# A minibinder against a fly MD-2-related lipid-recognition protein

The target was an MD-2-related lipid-recognition domain-containing protein from Calyptratae, a group of flies. Its site combined an exposed strand and adjoining loop, a largely hydrophobic helix flanked by basic residues, and a proline-containing loop.

Target sequence, possibly one domain of the protein: MNIRLIWWTVIATLASKRLCGFKTKFTNLQCDEFDKPFATFKTCRLKALSRHQVSLNVHVQLHQVPVNNVTINAQLLRKGYDNGYKPFMYNNTADFCQFLKSSSRYMFWKIIFFKIVRPISNINHSCPFDHDIIVKDLILDSSMLELMPFPTNEYMVRLKVAAYNHYKAEVRVYLSIYD

Starting sequence of the 94-residue binder: DESPEEEFERVLRRINRGGDDDEEADDELIERYGDPSSIVFLVTNANPPSPNAYRILRRFLRRLVAAGDADGARQVLDGIEFLAERDRRELDAL

Modelled complex:
Amino acid sequence: MNIRLIWWTVIATLASKRLCGFKTKFTNLQCDEFDKPFATFKTCRLKALSRHQVSLNVHVQLHQVPVNNVTINAQLLRKGYDNGYKPFMYNNTADFCQFLKSSSRYMFWKIIFFKIVRPISNINHSCPFDHDIIVKDLILDSSMLELMPFPTNEYMVRLKVAAYNHYKAEVRVYLSIYD
Amino acid sequence: DESPEEEFERVLRRINRGGDDDEEADDELIERYGDPSSIVFLVTNANPPSPNAYRILRRFLRRLVAAGDADGARQVLDGIEFLAERDRRELDAL
């Protein structure tokens, strides 16, 4: 052979082309506050830029600075048959201050944050934070699909944010992967 | 100084290279990256077909079940399901 090696070459080529046809965009955004004296959302909205481009905008006011103790649970969910969202693939809890410094764990979330979120945010340094947290005009593109080559469906990323061992906020980011 | 993306690609090359059924190498990978989501992310991005990916996930699943880590076990099972569906779709495209 021969032919089996040729088959695997063809399969690998076809796999690499499959992702070029899919699109992705944000579809909803929800931000919940659990401790308004600690932190509040000044902005939590999606802005339609075009038919296929939606920007995500989040502005968190921090009222008790400096903040140097942050834990984040990041969970990926997928819409199921009953239109409910069910856990899918990824669920991680991390000390966010350590994550920002150079964590070697949480490879999926690390690549998402440093490649996609950090460049359009002021979360560009490790703790402490003594300023508001701003993510401005985050837009999903094909680089996200390279990291999440999932079937077409509705997905949600749920971020549960704790500081000083108490839950402070939750952000739910909804996105669609479609043809 | 290695970026997260460079580390990911280097580890993927090691998984894709295959080599012998080296249980010690599988154990080292599992211990190093330790969390179910990182292991699932690494191995589900391996080139198809990937018998090494299934072997690593099965080995990790056994550890998680033995430890009573139901959430971790579910994450690994989702990874196995993803690989199987990907392989099925690629065969159907032929």

All structures and binding effects were computed, not measured. Below, target residues are always labelled as such, and the rest belong to the binder.

Initially, binder helix 1 lay against the target's helix, helix 5 ran beside target Met89 and Asn91, and helix 3 reached both surfaces.

## The central helix and its surroundings

Tyrosine in place of Glu7, with isoleucine in place of Phe41, was predicted to weaken binding greatly. Glu7 had rested on target Met107, while Phe41, in helix 3, nestled among target Tyr90, Met107, Phe108 and Ile111. The mutant could not be placed reliably, but isoleucine may have filled that hydrophobic patch less well than an aromatic ring.

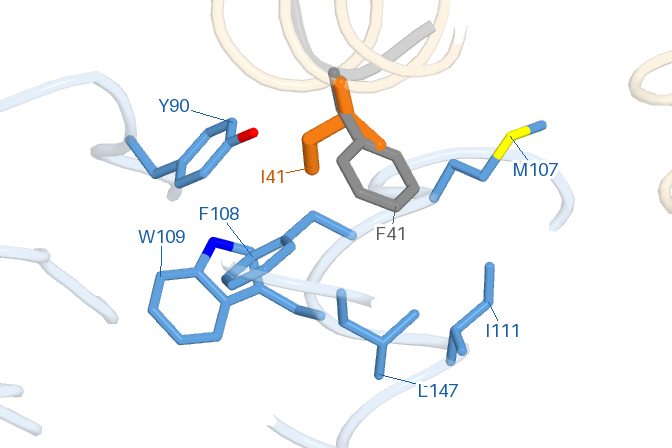
Isoleucine (orange) in place of Phe41 (gray), overlaid on the earlier pose, with target residues including Tyr90, Phe108 and Ile111 in blue. Each close-up shows one of several predicted models, with close polar atoms joined by dashes; the discussion ignores those that don't recur across predictions.

Asparagine in place of Gly34 and isoleucine in place of Pro49, both in loops, were predicted to strengthen binding greatly. Gly34 had only grazed target Arg105, whereas Asn34 formed a backbone hydrogen bond with it. Position 49 made no lasting contact either way. Elsewhere, Thr44 gained packing on target Met89, and Phe82 on target Pro151. Neither mutation was tested alone, and both were carried forward in the best design so far, the basis for subsequent mutants and comparisons.

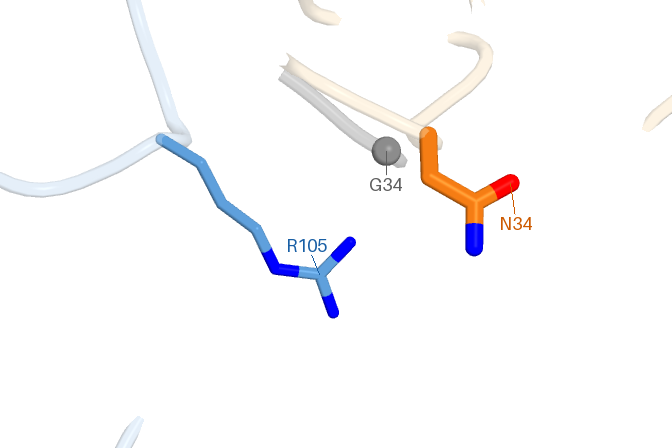
Asparagine in place of Gly34, beside target Arg105.

Predicted affinity fell sharply with asparagine in place of Glu5 and tyrosine in place of Leu42. Glu5, in helix 1, had formed a salt bridge with target Lys115, and Leu42 had touched target Met107. No dependable complex emerged, so lost charge and added bulk were only possible explanations.

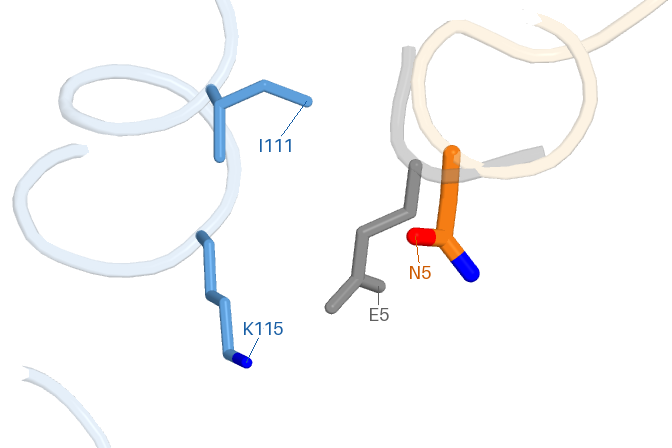
Asparagine in place of Glu5, overlaid on the earlier pose near target Ile111 and Lys115.

A mutant with glutamine in place of Tyr33, methionine in place of Thr44 and glutamate in place of Arg86 was predicted to bind far more weakly. Position 33, in helix 2, still touched target Met107 but lost its backbone hydrogen bond to target Arg105. Met44 stayed on target Met89, and Glu86 newly reached target Pro151. The binder shifted, parting Phe8 from target Met107 and breaking the bond from Ser37 to target Asn91, which may have outweighed the gains.

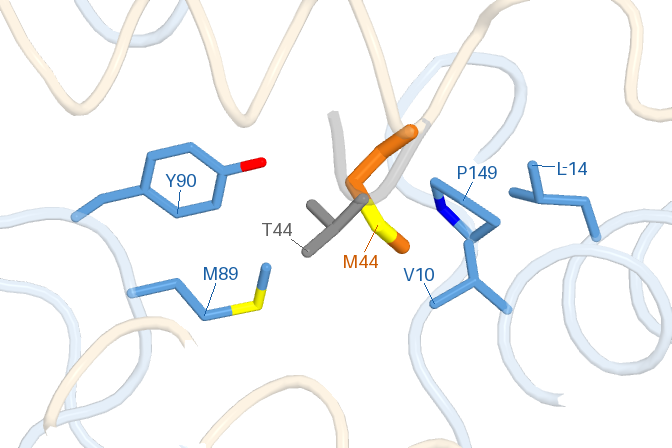
Methionine in place of Thr44, with target Met89, Tyr90 and Pro149.

## Along the target's strand and helix

Leucine in place of Glu7, together with histidine in place of Gln75, was predicted to be highly deleterious. Leu7 preserved the contact with target Met107. In helix 5, however, Gln75 had lain against target Met89 and hydrogen-bonded to the backbone of target Asn91, and histidine scarcely reached either. An exposed backbone needs precisely placed partners, which a flexible amide may have supplied better than a ring.

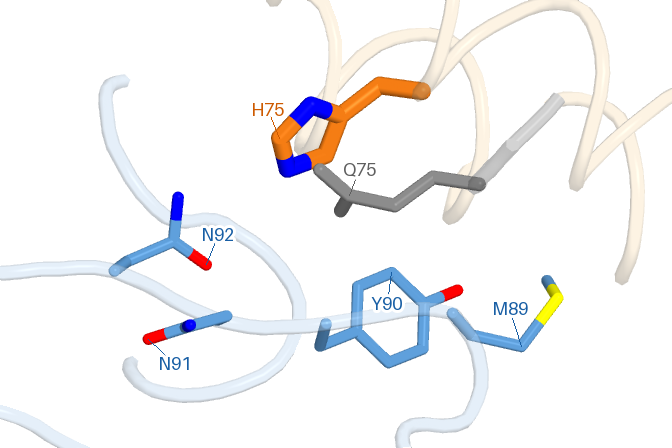
Histidine in place of Gln75, beside target Met89, Asn91 and Asn92.

Aspartate in place of Glu7 and tyrosine in place of Val40 were predicted to diminish binding severely. Glu7 had touched target Met107, and Val40 had fitted against target Met89 and Tyr90. Tyrosine may have been too large there, though no trustworthy pose was available to show it.

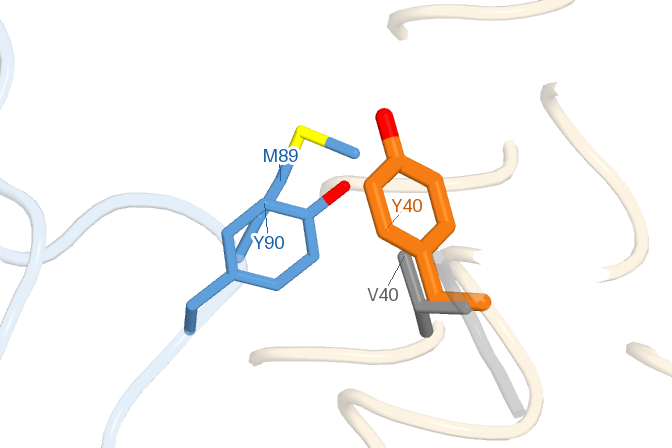
Tyrosine in place of Val40, overlaid on the earlier pose beside target Met89 and Tyr90.

With alanine in place of Ser38 and arginine in place of Leu42, predicted affinity fell steeply. Ser38 had hydrogen-bonded to the backbone of target Arg105 and Met107, and Leu42 had leaned on that methionine. The mutant's placement was uncertain, but removing a hydroxyl and charging a hydrophobic contact could both have been costly.

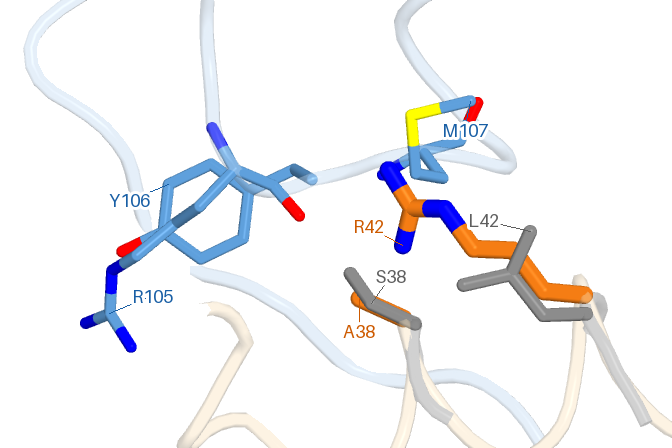
Alanine in place of Ser38 and arginine in place of Leu42, overlaid on the earlier pose near target Arg105, Tyr106 and Met107.

## Polar contacts and the rim

Serine in place of Asn45, with isoleucine in place of Glu85, was predicted to weaken binding. Asn45 had brushed target Glu146, Leu147 and Pro149, while the shorter serine held no contact. Ile85 reached target Pro151, unlike the glutamate. Losses elsewhere, including the bond from Asn34 to target Arg105, may have offset that gain.

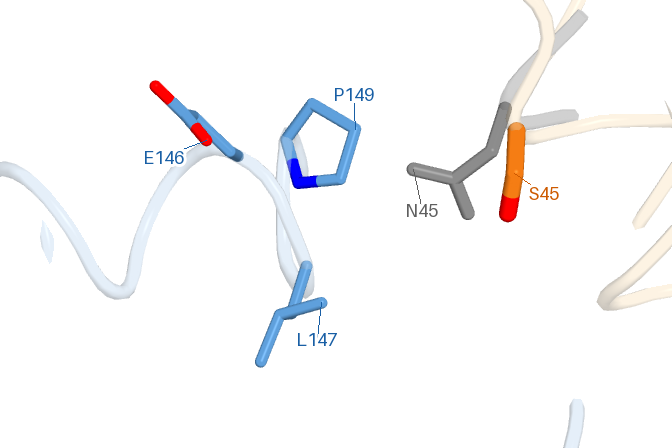
Serine in place of Asn45, with target Glu146, Leu147 and Pro149.

Glutamine in place of Asp35 and alanine in place of both Ser37 and Pro48 were predicted to be deleterious. Gln35 kept the hydrogen bond to target Asn92, and loop position 48 gave up only a faint contact. Ala37 settled against target Asn92 and Phe108 but lacked serine's hydrogen bonds to target Asn91 and Asn92, a plausible cost of removing the hydroxyl.

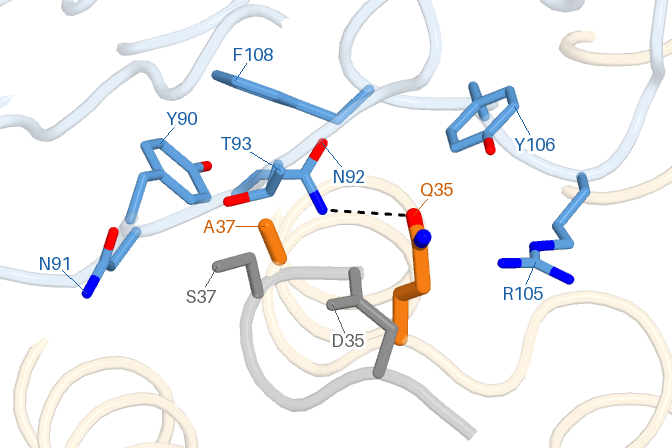
Alanine in place of Ser37 and glutamine in place of Asp35, near target Asn91, Asn92, Tyr106 and Phe108.

A mutant carrying methionine in place of Asn47, tryptophan in place of Arg89 and aspartate in place of Glu90 was predicted to bind more weakly. Met47 found a new contact with target Ile11. In helix 5, Trp89 packed against target Arg18, where two positive charges had been close, and Asp90 retained the salt bridge to that arginine. These seemingly favorable contacts did not explain the result.

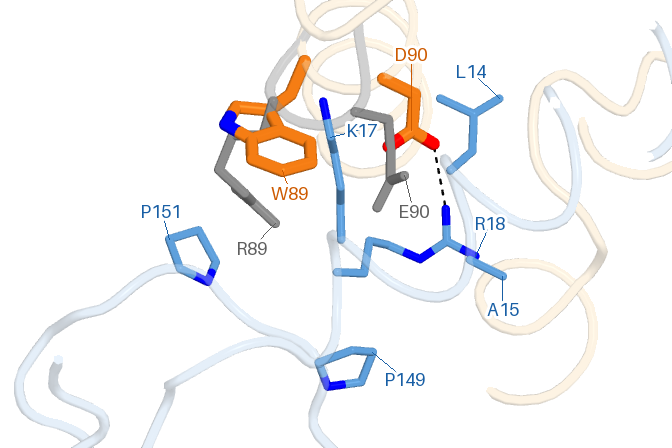
Aspartate in place of Glu90 and tryptophan in place of Arg89, near target Leu14 and Arg18.

## The proline loop and the flanking helices

Phenylalanine in place of Leu42 and tryptophan in place of Phe82 were predicted to diminish binding greatly. Phe42 still met target Met107. Trp82, in helix 5, kept the packing on target Met89, Pro149, Phe150 and Pro151 and added a hydrogen bond to the backbone of target Pro149. Yet Phe8, Asn34 and Ser37 lost contacts, suggesting that the larger side chains disturbed the wider fit.

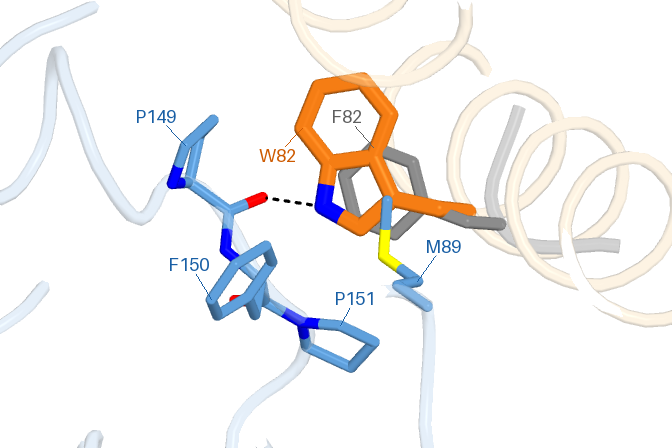
Tryptophan in place of Phe82, among target Met89, Pro149, Phe150 and Pro151.

With aspartate in place of Glu5, glycine in place of Asn34 and serine in place of Asn47, predicted affinity fell a long way. Asp5 lost the salt bridge to target Lys115, Gly34 lost the backbone bond to target Arg105, and position 47 remained out of steady contact. This was consistent with a useful role for Asn34, although the reversal was not tested alone.

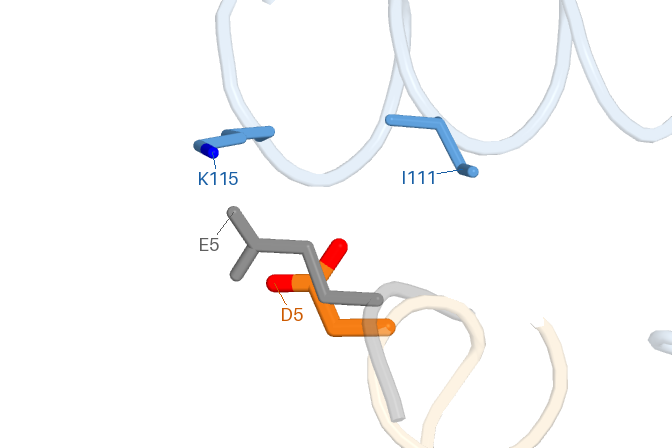
Aspartate in place of Glu5, near target Ile111 and Lys115.

Tyrosine in place of Asn45, paired with valine in place of Asp78, was predicted to weaken binding. Tyr45 turned glancing contacts into packing and hydrogen bonds to the backbone of target Glu146 and Leu147. Val78, in helix 5, still touched target Met89 but lost aspartate's bond to its backbone and the contact with target Phe88. Val40, Thr44 and Gln75 also lost packing, so gains at the rim apparently did not repay losses nearer the center.

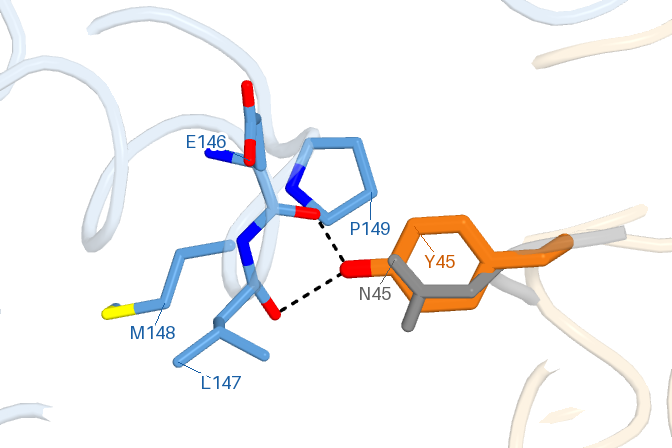
Tyrosine in place of Asn45, beside target Glu146, Leu147 and Pro149.

Aspartate in place of Glu5, paired with leucine in place of Phe82, was predicted to boost binding. This time Asp5 held the salt bridge to target Lys115, so its shorter reach did not rule out that contact. Leu82 released target Pro151 but stayed on target Met89, Pro149 and Phe150, while Ser37 and Ser38 gained contacts with target Phe108. A smaller side chain may have let the binder settle better. Both mutations joined the best design so far.

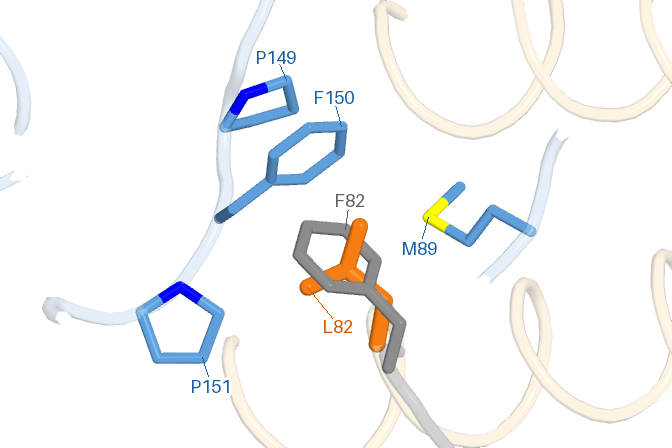
Leucine in place of Phe82, among target Met89, Pro149, Phe150 and Pro151.

With valine in place of Thr44, isoleucine in place of Leu82 and methionine in place of Ala84, predicted affinity rose. Valine, shaped like threonine but nonpolar, kept target Met89 and added target Pro149. Ile82 traded target Pro149 for target Phe88 and Pro151, and position 84 still made no stable contact. Better hydrophobic packing was a plausible reason, even though Asp5 lost its salt bridge. All three mutations were kept.

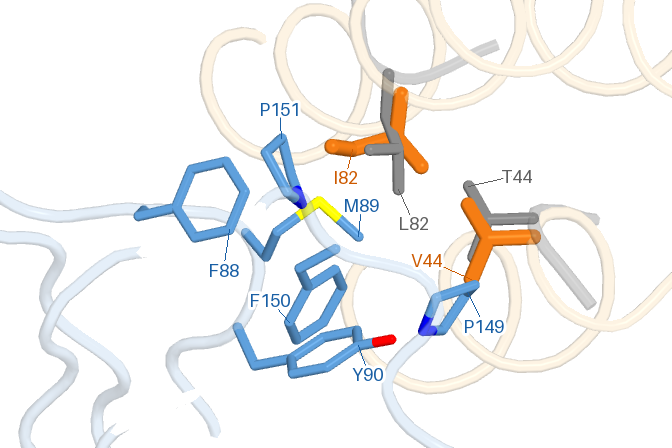
Isoleucine in place of Leu82 and valine in place of Thr44, near target Phe88, Met89, Pro149 and Pro151.

Asparagine in place of Ser37 and tryptophan in place of both Gln75 and Asp78 were predicted to be strongly deleterious. Both tryptophans lay against target Phe88 and Met89, but their predecessors' bonds to the target backbone disappeared. Asn37 bonded to the backbone of target Met89 instead of target Asn91, and the binder moved. Bulky rings seemed a poor exchange for well-placed polar groups.

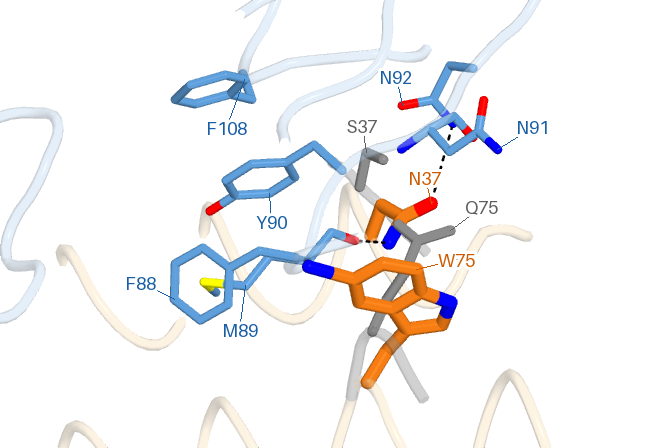
Asparagine in place of Ser37 and tryptophan in place of Gln75, with target Phe88, Met89, Asn91 and Asn92.

## The whole interface

The best design overall carried Asp5, Asn34, Val44, Ile49, Ile82 and Met84, and was predicted to bind far more tightly than the start, with a confidently modelled interface.

Final sequence: DESPDEEFERVLRRINRGGDDDEEADDELIERYNDPSSIVFLVVNANPISPNAYRILRRFLRRLVAAGDADGARQVLDGIEILMERDRRELDAL

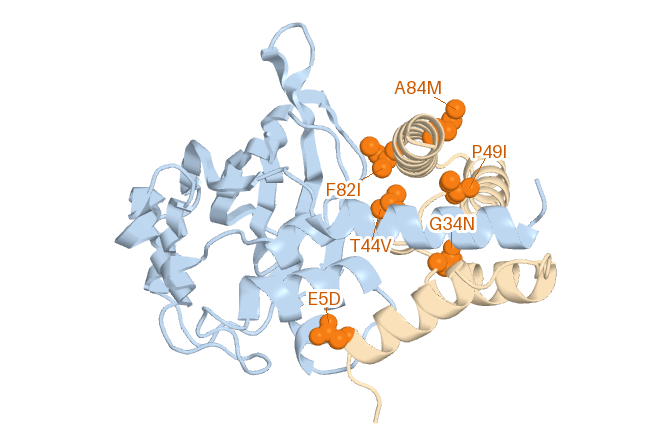
The final complex, with the target pale blue, the binder pale orange and side chains that differ from the start as orange spheres.

Because mutations always came in groups, preferences at single positions remained inferences. The predictions favored a hydrophobic center: aromatic Phe41 against target Tyr90, Phe108 and Ile111, with Phe8 and Leu42 on target Met107. Around target Met89 and the proline loop, they favored compact aliphatic side chains, namely valine at 40 and 44 and isoleucine or leucine at 82.

They also favored polar groups that reached the target's backbone: serine at 37 and 38, glutamine at 75 and aspartate at 78, with asparagine in the loop at 34. The changes to avoid were those that removed these hydrogen bonds, enlarged positions 40, 42 or 82, or added rim contacts at the expense of the central fit.